The surface this antibody Fv covers on a Sphingomonadaceae cytidine deaminase takes in a helix near the N-terminus, an acidic turn between two strands, the end of a second helix with its trailing loop, and a small nonpolar patch toward the C-terminus.

Target sequence: MTMKDASVAALVEAARGAMAHAHAPYSGFAVGAAVRLTDGEIVAGTNFENASYGLSLCAETVALATVNSRGRLADVEAIAVVGGADGVTPCGRCRQVMVEAEQIAGRPIAVYCASASGDAVTEHRVSALLPYAFGPMDLGVTRKKRS

Starting Fv: VH: QVQLQESGAELVRPGASVKLSCKASGYDLTLYRMNWVKQRPGQGLEWIGNIATLLDYPNYNQKFKDKATLTVDKSSNTAYIQLSSPTSEDSAVYYCTRYDFDDDYWGQGTTLTVSA VL: DIQLTQSPALMSASPGEKVTMTCSASSSVRGVYWYQQKPRSSPKPWIYLTSYLASGVPARFSGSGSGTSYSLTISSMEAEDAATYYCQQRGSRSYTFGGGTKLELK

All structures and outcomes here are computed, not measured. Binder residues carry H: or L: for the heavy or light chain, and target residues have no prefix. Numbering runs sequentially along each chain and follows no antibody scheme.

At the outset, H:Phe101, L:Tyr48 and L:Tyr52 gather around Met3, while light-chain loops cover Thr38 through Glu41. H:Arg33 hydrogen-bonds to the backbone from Ile104 to Gly106, and H:Leu54 and H:Leu55 rest against Met137. This design is the first running best.

In round 1, where L:Arg90Gly and L:Tyr95Ile are made, predicted affinity falls steeply. Beforehand, L:Arg90 lies against Thr38 and bonds to it through its own backbone, while L:Tyr95 only grazes Thr38 and Arg107. The variant cannot be placed reliably, so its contacts are unknown. Glycine may remove packing and loosen CDR-L3, but the swaps are not tested separately. The starting design stays.

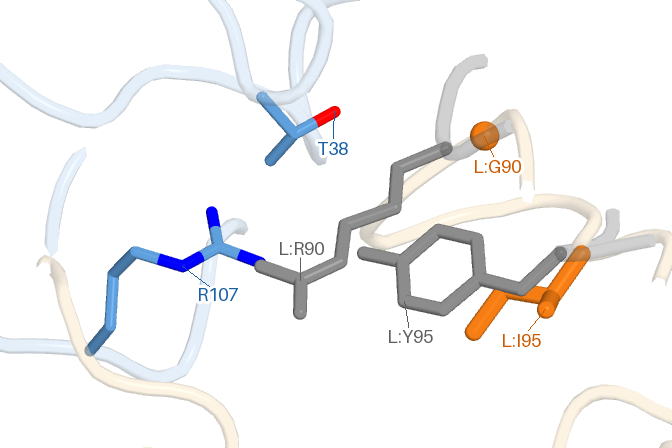
L:Arg90Gly and L:Tyr95Ile are laid onto the earlier pose near Thr38 and Arg107, with old side chains gray, new ones orange and target residues blue. Dashes in these pictures mark polar contacts in a single prediction; the text goes by what most predictions agree on, which may be fewer bonds.

In round 2, the modelled binding outcome for H:Asp56Asn, H:Phe101Leu and H:Asp102Ser, against the running best, is a large loss. H:Phe101 originally spans Met3, Ser7 and Arg36, H:Asp102 also meets Met3, and H:Asp56 brushes Thr142 and Arg143. No dependable complex emerges afterward. Leucine may be too small to replace the ring, though the two lost negative charges could also matter. The swaps are dropped.

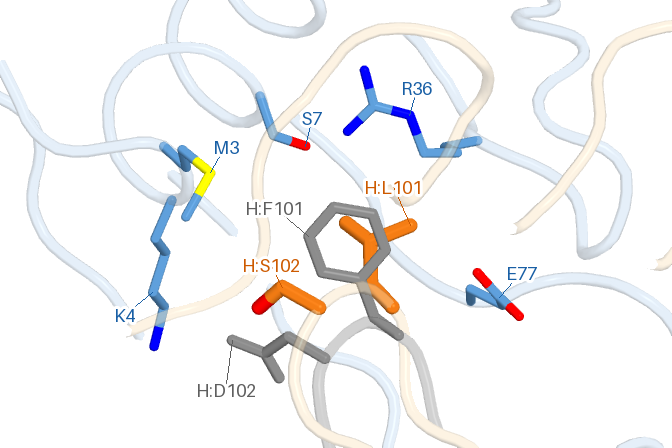
H:Phe101Leu and H:Asp102Ser are shown with Met3, Ser7 and Arg36.

Round 3 brings H:Asp102Phe and L:Tyr52Phe, which the prediction flags as a possible large loss of affinity. Both original residues touch Met3, and L:Tyr52 also reaches Ala6. The new arrangement is uncertain. Another ring could crowd the aromatic cluster around Met3, and both swaps remove polar groups from it. Neither is kept.

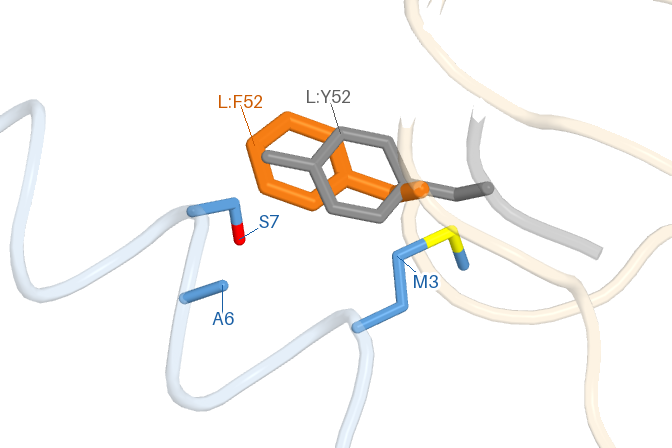
L:Tyr52Phe appears beside Met3, Ala6 and Ser7.

In round 4, the interface after H:Tyr57Glu and L:Arg30His is predicted to be more stable. H:Glu57 lies against Arg143 as the tyrosine did, now with a complementary charge, although no salt bridge is seen. L:His30 keeps contact with Asp39 and Glu41, trading the arginine's salt bridge to Glu41 for a hydrogen bond. Elsewhere, L:Tyr52 gains contact with Ser7. The salt bridge thus seems dispensable, though either swap could supply the gain. Both enter the running best.

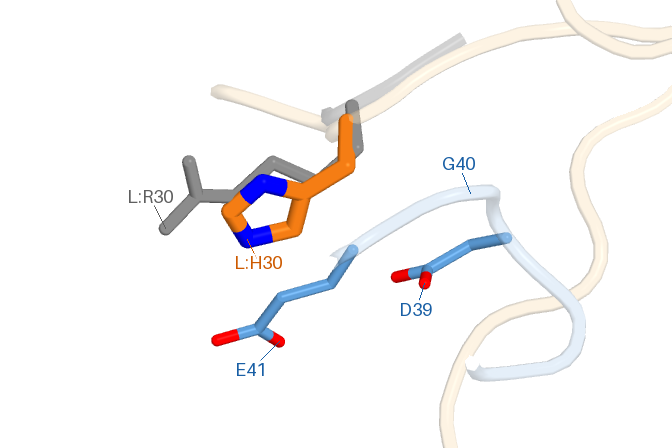
L:Arg30His is drawn with Asp39, Gly40 and Glu41.

In round 5, the computed effect of H:Leu54Tyr, L:Tyr33Gly and L:Leu53Ile on binding is strongly negative. In the running best, H:Leu54 sits against Gln103 and Met137, L:Tyr33 bonds to the Thr38 backbone, and L:Leu53 hardly reaches Met3. The variant has no trustworthy placement. Glycine cannot supply the tyrosine's side-chain bond, and a ring at H:54 may be too bulky. All three are discarded.

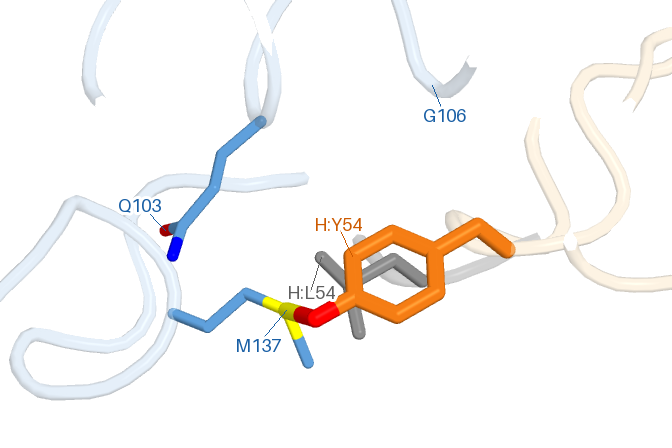
H:Leu54Tyr is shown near Gln103, Gly106 and Met137.

In round 6, introducing H:Ala52Asn and L:Arg93Thr is expected to raise binding. H:Ala52, in CDR-H2, has no lasting target contact, whereas H:Asn52 hydrogen-bonds to the backbone of Gln103 and Ile104. Carbonyls at the end of a helix often lack partners, and a short amide suits them. Neither residue at L:93 makes steady contact here, so the asparagine is the likelier contributor, although it is not tested alone. Both swaps are carried forward.

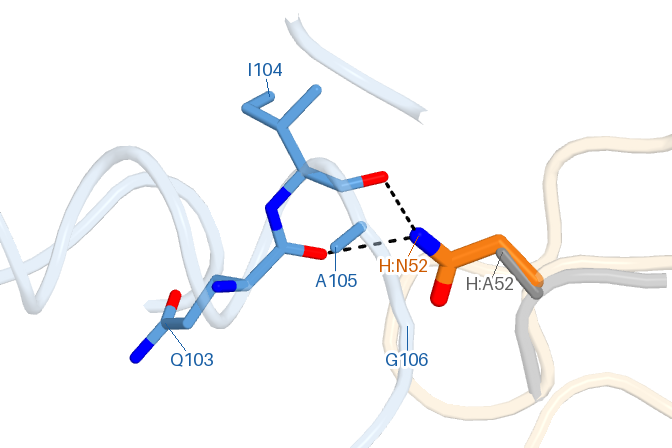
H:Ala52Asn appears with Gln103, Ile104, Ala105 and Gly106.

In round 7, where H:Leu31Phe and H:Tyr32Arg are made in CDR-H1, modelled affinity drops sharply. Before the swaps, H:Leu31 skims Gly106 through Pro108, and H:Tyr32 rests on Pro108. The new contacts cannot be read with confidence. Aromatic rings pair well with proline, and arginine may sacrifice that fit while bringing positive charge near Arg107. The running best is unchanged.

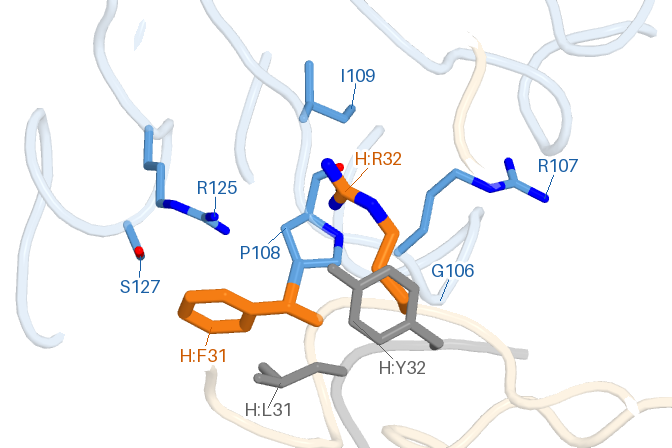
H:Tyr32Arg and H:Leu31Phe are drawn near Gly106, Arg107 and Pro108.

In round 8, the predicted outcome for H:Arg33Val, H:Asn59Val and L:Leu49Arg, relative to the running best, is a large loss. H:Val33 keeps the packing and backbone bond with Gly106 but loses the arginine's bonds to the Ile104 and Ala105 backbone. H:59 has no steady contact in either form. L:Leu49 touches Asp39 and Gly40, whereas L:Arg49 keeps Gly40, bonds to Ser7 and forms a salt bridge with Glu77, but presses against the like-charged Arg36. H:Leu55 also loses Pro136, and H:Phe101 loses Ser7. These costs apparently outweigh both the new bonds and the removal of a positive charge beside Arg107. The set is dropped.

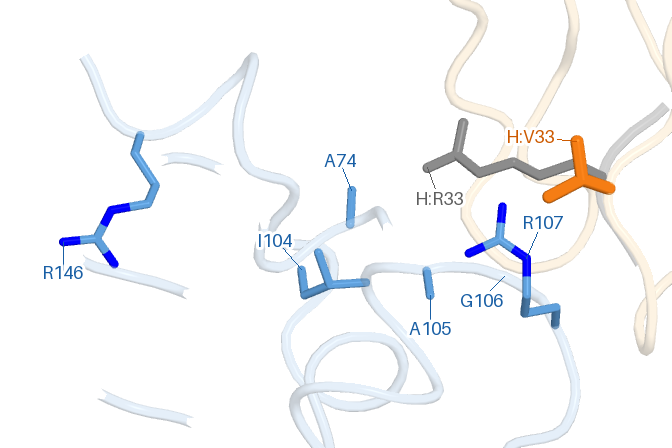
H:Arg33Val is shown with Ile104, Ala105, Gly106 and Arg107.

Round 9 brings H:Leu55Phe, L:Tyr52Arg and L:Arg90Ile, flagged as a possible steep fall in computed affinity. The original residues serve separate patches: H:Leu55 meets Ile104, Pro136 and Met137, L:Tyr52 meets Met3 and Ala6, and L:Arg90 meets Thr38. With no reliable geometry for the variant, the cause stays open. Phenylalanine may overfill the leucine's place, or arginine may cover Met3 less well than a ring. None is retained.

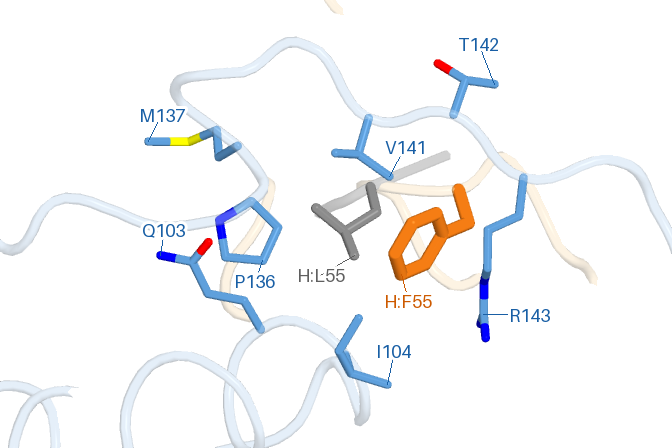
H:Leu55Phe appears among Ile104, Pro136, Met137 and Thr142.

In round 10, the interface after H:Asn52Met, H:Phe101Tyr and L:Gly91Tyr is modelled as far less stable. How this variant sits is unresolved. Methionine cannot reproduce the amide's bonds to Gln103 and Ile104, and a hydroxyl may fit poorly where H:Phe101 meets Met3, Ser7 and Arg36. L:Gly91 only grazes Arg72 and Asp75, and what tyrosine does there is unknown. The running best stands.

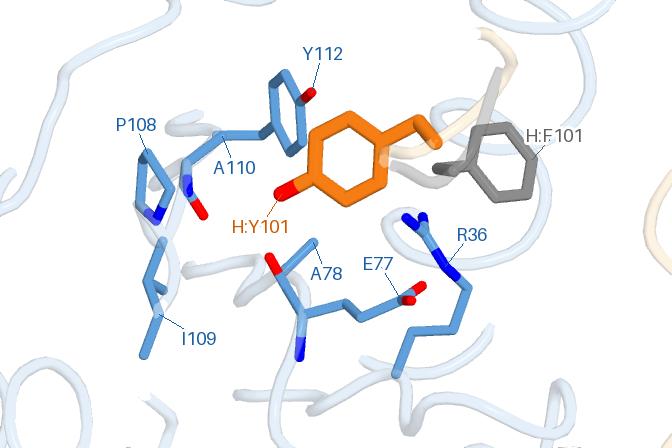
H:Phe101Tyr is laid onto the earlier pose near Arg36, Glu77 and Pro108.

In round 11, the predicted effect of H:Tyr32Met and L:Gly31Ala on binding is negative. H:Met32 still rests on Pro108, and L:Ala31 keeps the backbone-to-backbone bond with Asp39, so the local contacts do not explain the loss. Elsewhere, H:Leu55 leaves Pro136 and L:Leu49 leaves Asp39 and Gly40, suggesting a shift in how the Fv sits. Both swaps are set aside.

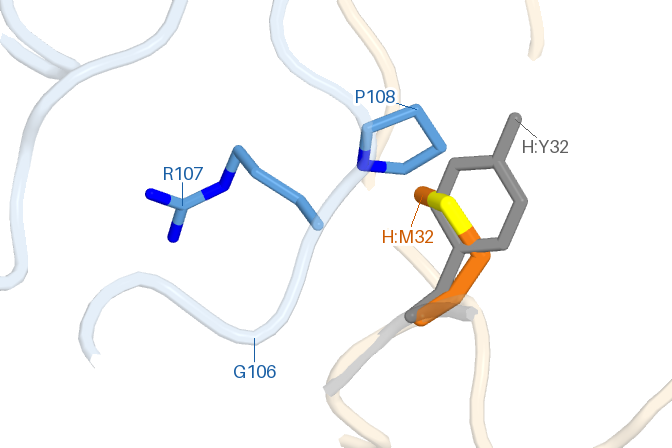
H:Tyr32Met is drawn with Gly106, Arg107 and Pro108.

In round 12, introducing H:Leu54Gln, H:Pro58Thr and H:Asp102Thr is expected to lower binding. H:Gln54 keeps Met137 but loses Gln103, and H:Thr58 gives up the proline's faint contact with Arg146. H:Thr102 merely brushes Met3 and Lys4, where the aspartate lies against Met3, and L:Ser92 loses Arg72. Thinner packing is a plausible cause, perhaps with a looser CDR-H2 once proline is gone. The swaps are not kept.

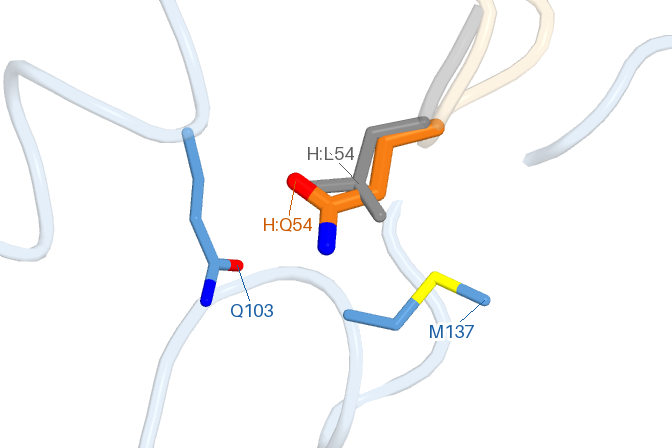
H:Leu54Gln is shown beside Gln103 and Met137.

In round 13, where L:Tyr48Phe, L:Gly91Lys and L:Ser92Asn are made, predicted affinity climbs. The framework residue L:Phe48 still covers Met3 without the hydroxyl. L:Lys91 lies against Arg72, which glycine scarcely reaches, and L:Asn92 exchanges the serine's Arg72 contact for a bond from its own backbone to Asp75. L:Thr93 now touches Ala74 and also bonds through its backbone to Asp75. L:His30 loses its bond to Glu41 but gains one from its backbone to Asp39, and H:Asp102 leaves Met3. Closer seating of CDR-L3 may explain the gain, though no swap is isolated. All three join the running best.

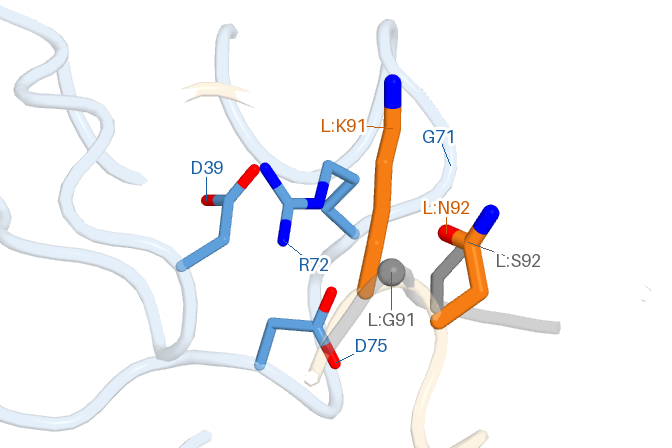
L:Ser92Asn and L:Gly91Lys appear with Asp39, Gly71, Arg72 and Asp75.

In round 14, the computed binding outcome for H:Asn52His, H:Leu55Lys and L:His30Val, against the running best, is a large loss. H:His52 keeps the bond to the Gln103 backbone and touches Gly106, but loses the bond to Ile104. H:Lys55 retains Met137 while giving up Ile104 and Pro136. L:Val30 reproduces the histidine's contacts from Asp39 to Glu41, so the heavy-chain swaps are the likelier cause. None is adopted.

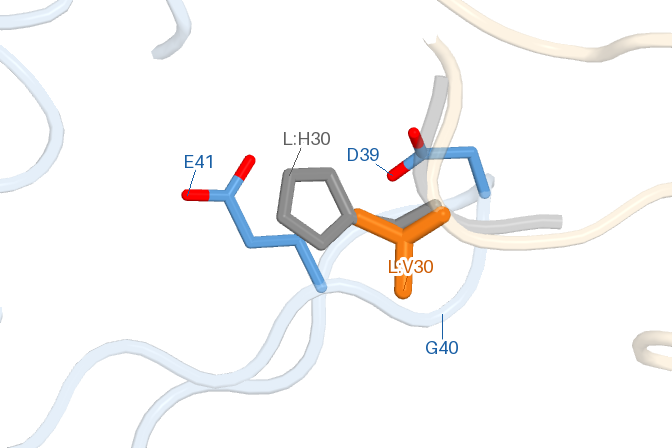
L:His30Val is drawn with Asp39, Gly40 and Glu41.

The overall best is the round 13 design, which has a confidently modelled interface and is predicted to bind far better than the start. It carries H:Ala52Asn, H:Tyr57Glu, L:Arg30His, L:Tyr48Phe, L:Gly91Lys, L:Ser92Asn and L:Arg93Thr.

Final Fv: VH: QVQLQESGAELVRPGASVKLSCKASGYDLTLYRMNWVKQRPGQGLEWIGNINTLLDEPNYNQKFKDKATLTVDKSSNTAYIQLSSPTSEDSAVYYCTRYDFDDDYWGQGTTLTVSA VL: DIQLTQSPALMSASPGEKVTMTCSASSSVHGVYWYQQKPRSSPKPWIFLTSYLASGVPARFSGSGSGTSYSLTISSMEAEDAATYYCQQRKNTSYTFGGGTKLELK

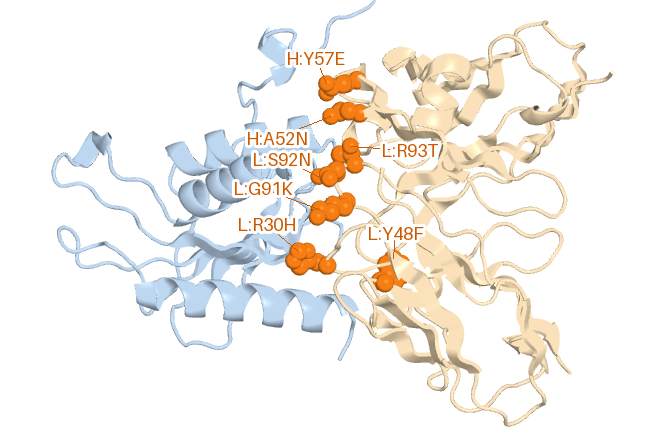
The whole final complex shows the target in pale blue and the binder in pale orange, with side chains that differ from the start as orange spheres.

The predictions favor a binder that hydrogen-bonds to this target's exposed backbone and covers the nonpolar side chains nearby, although each preference is inferred from grouped swaps. The helix end from Gln103 to Gly106 suits the donors H:Arg33 and H:Asn52. The patch around Met137 suits leucines at H:54 and H:55, Pro108 suits a ring at H:32, and Met3 suits aromatics at H:101, L:48 and L:52. The turn at Thr38 and Asp39 is held by the L:Tyr33 side chain and the backbones of L:His30, L:Gly31 and L:Arg90, with no apparent need for a salt bridge to Glu41. Lysine, asparagine and threonine at L:91 to L:93 extend the interface to Arg72, Ala74 and Asp75, and H:57 accepts glutamate.

The same predictions argue against removing the donors at H:33, H:52 or L:33, placing polar or bulkier residues at H:54 and H:55, and adding arginine beside Arg36 or Arg107. Even conservative swaps at H:Phe101 and L:Tyr52 appear only in losing sets, as do all replacements of H:Asp102 and L:Arg90, so these residues are best kept while positions with little contact are explored.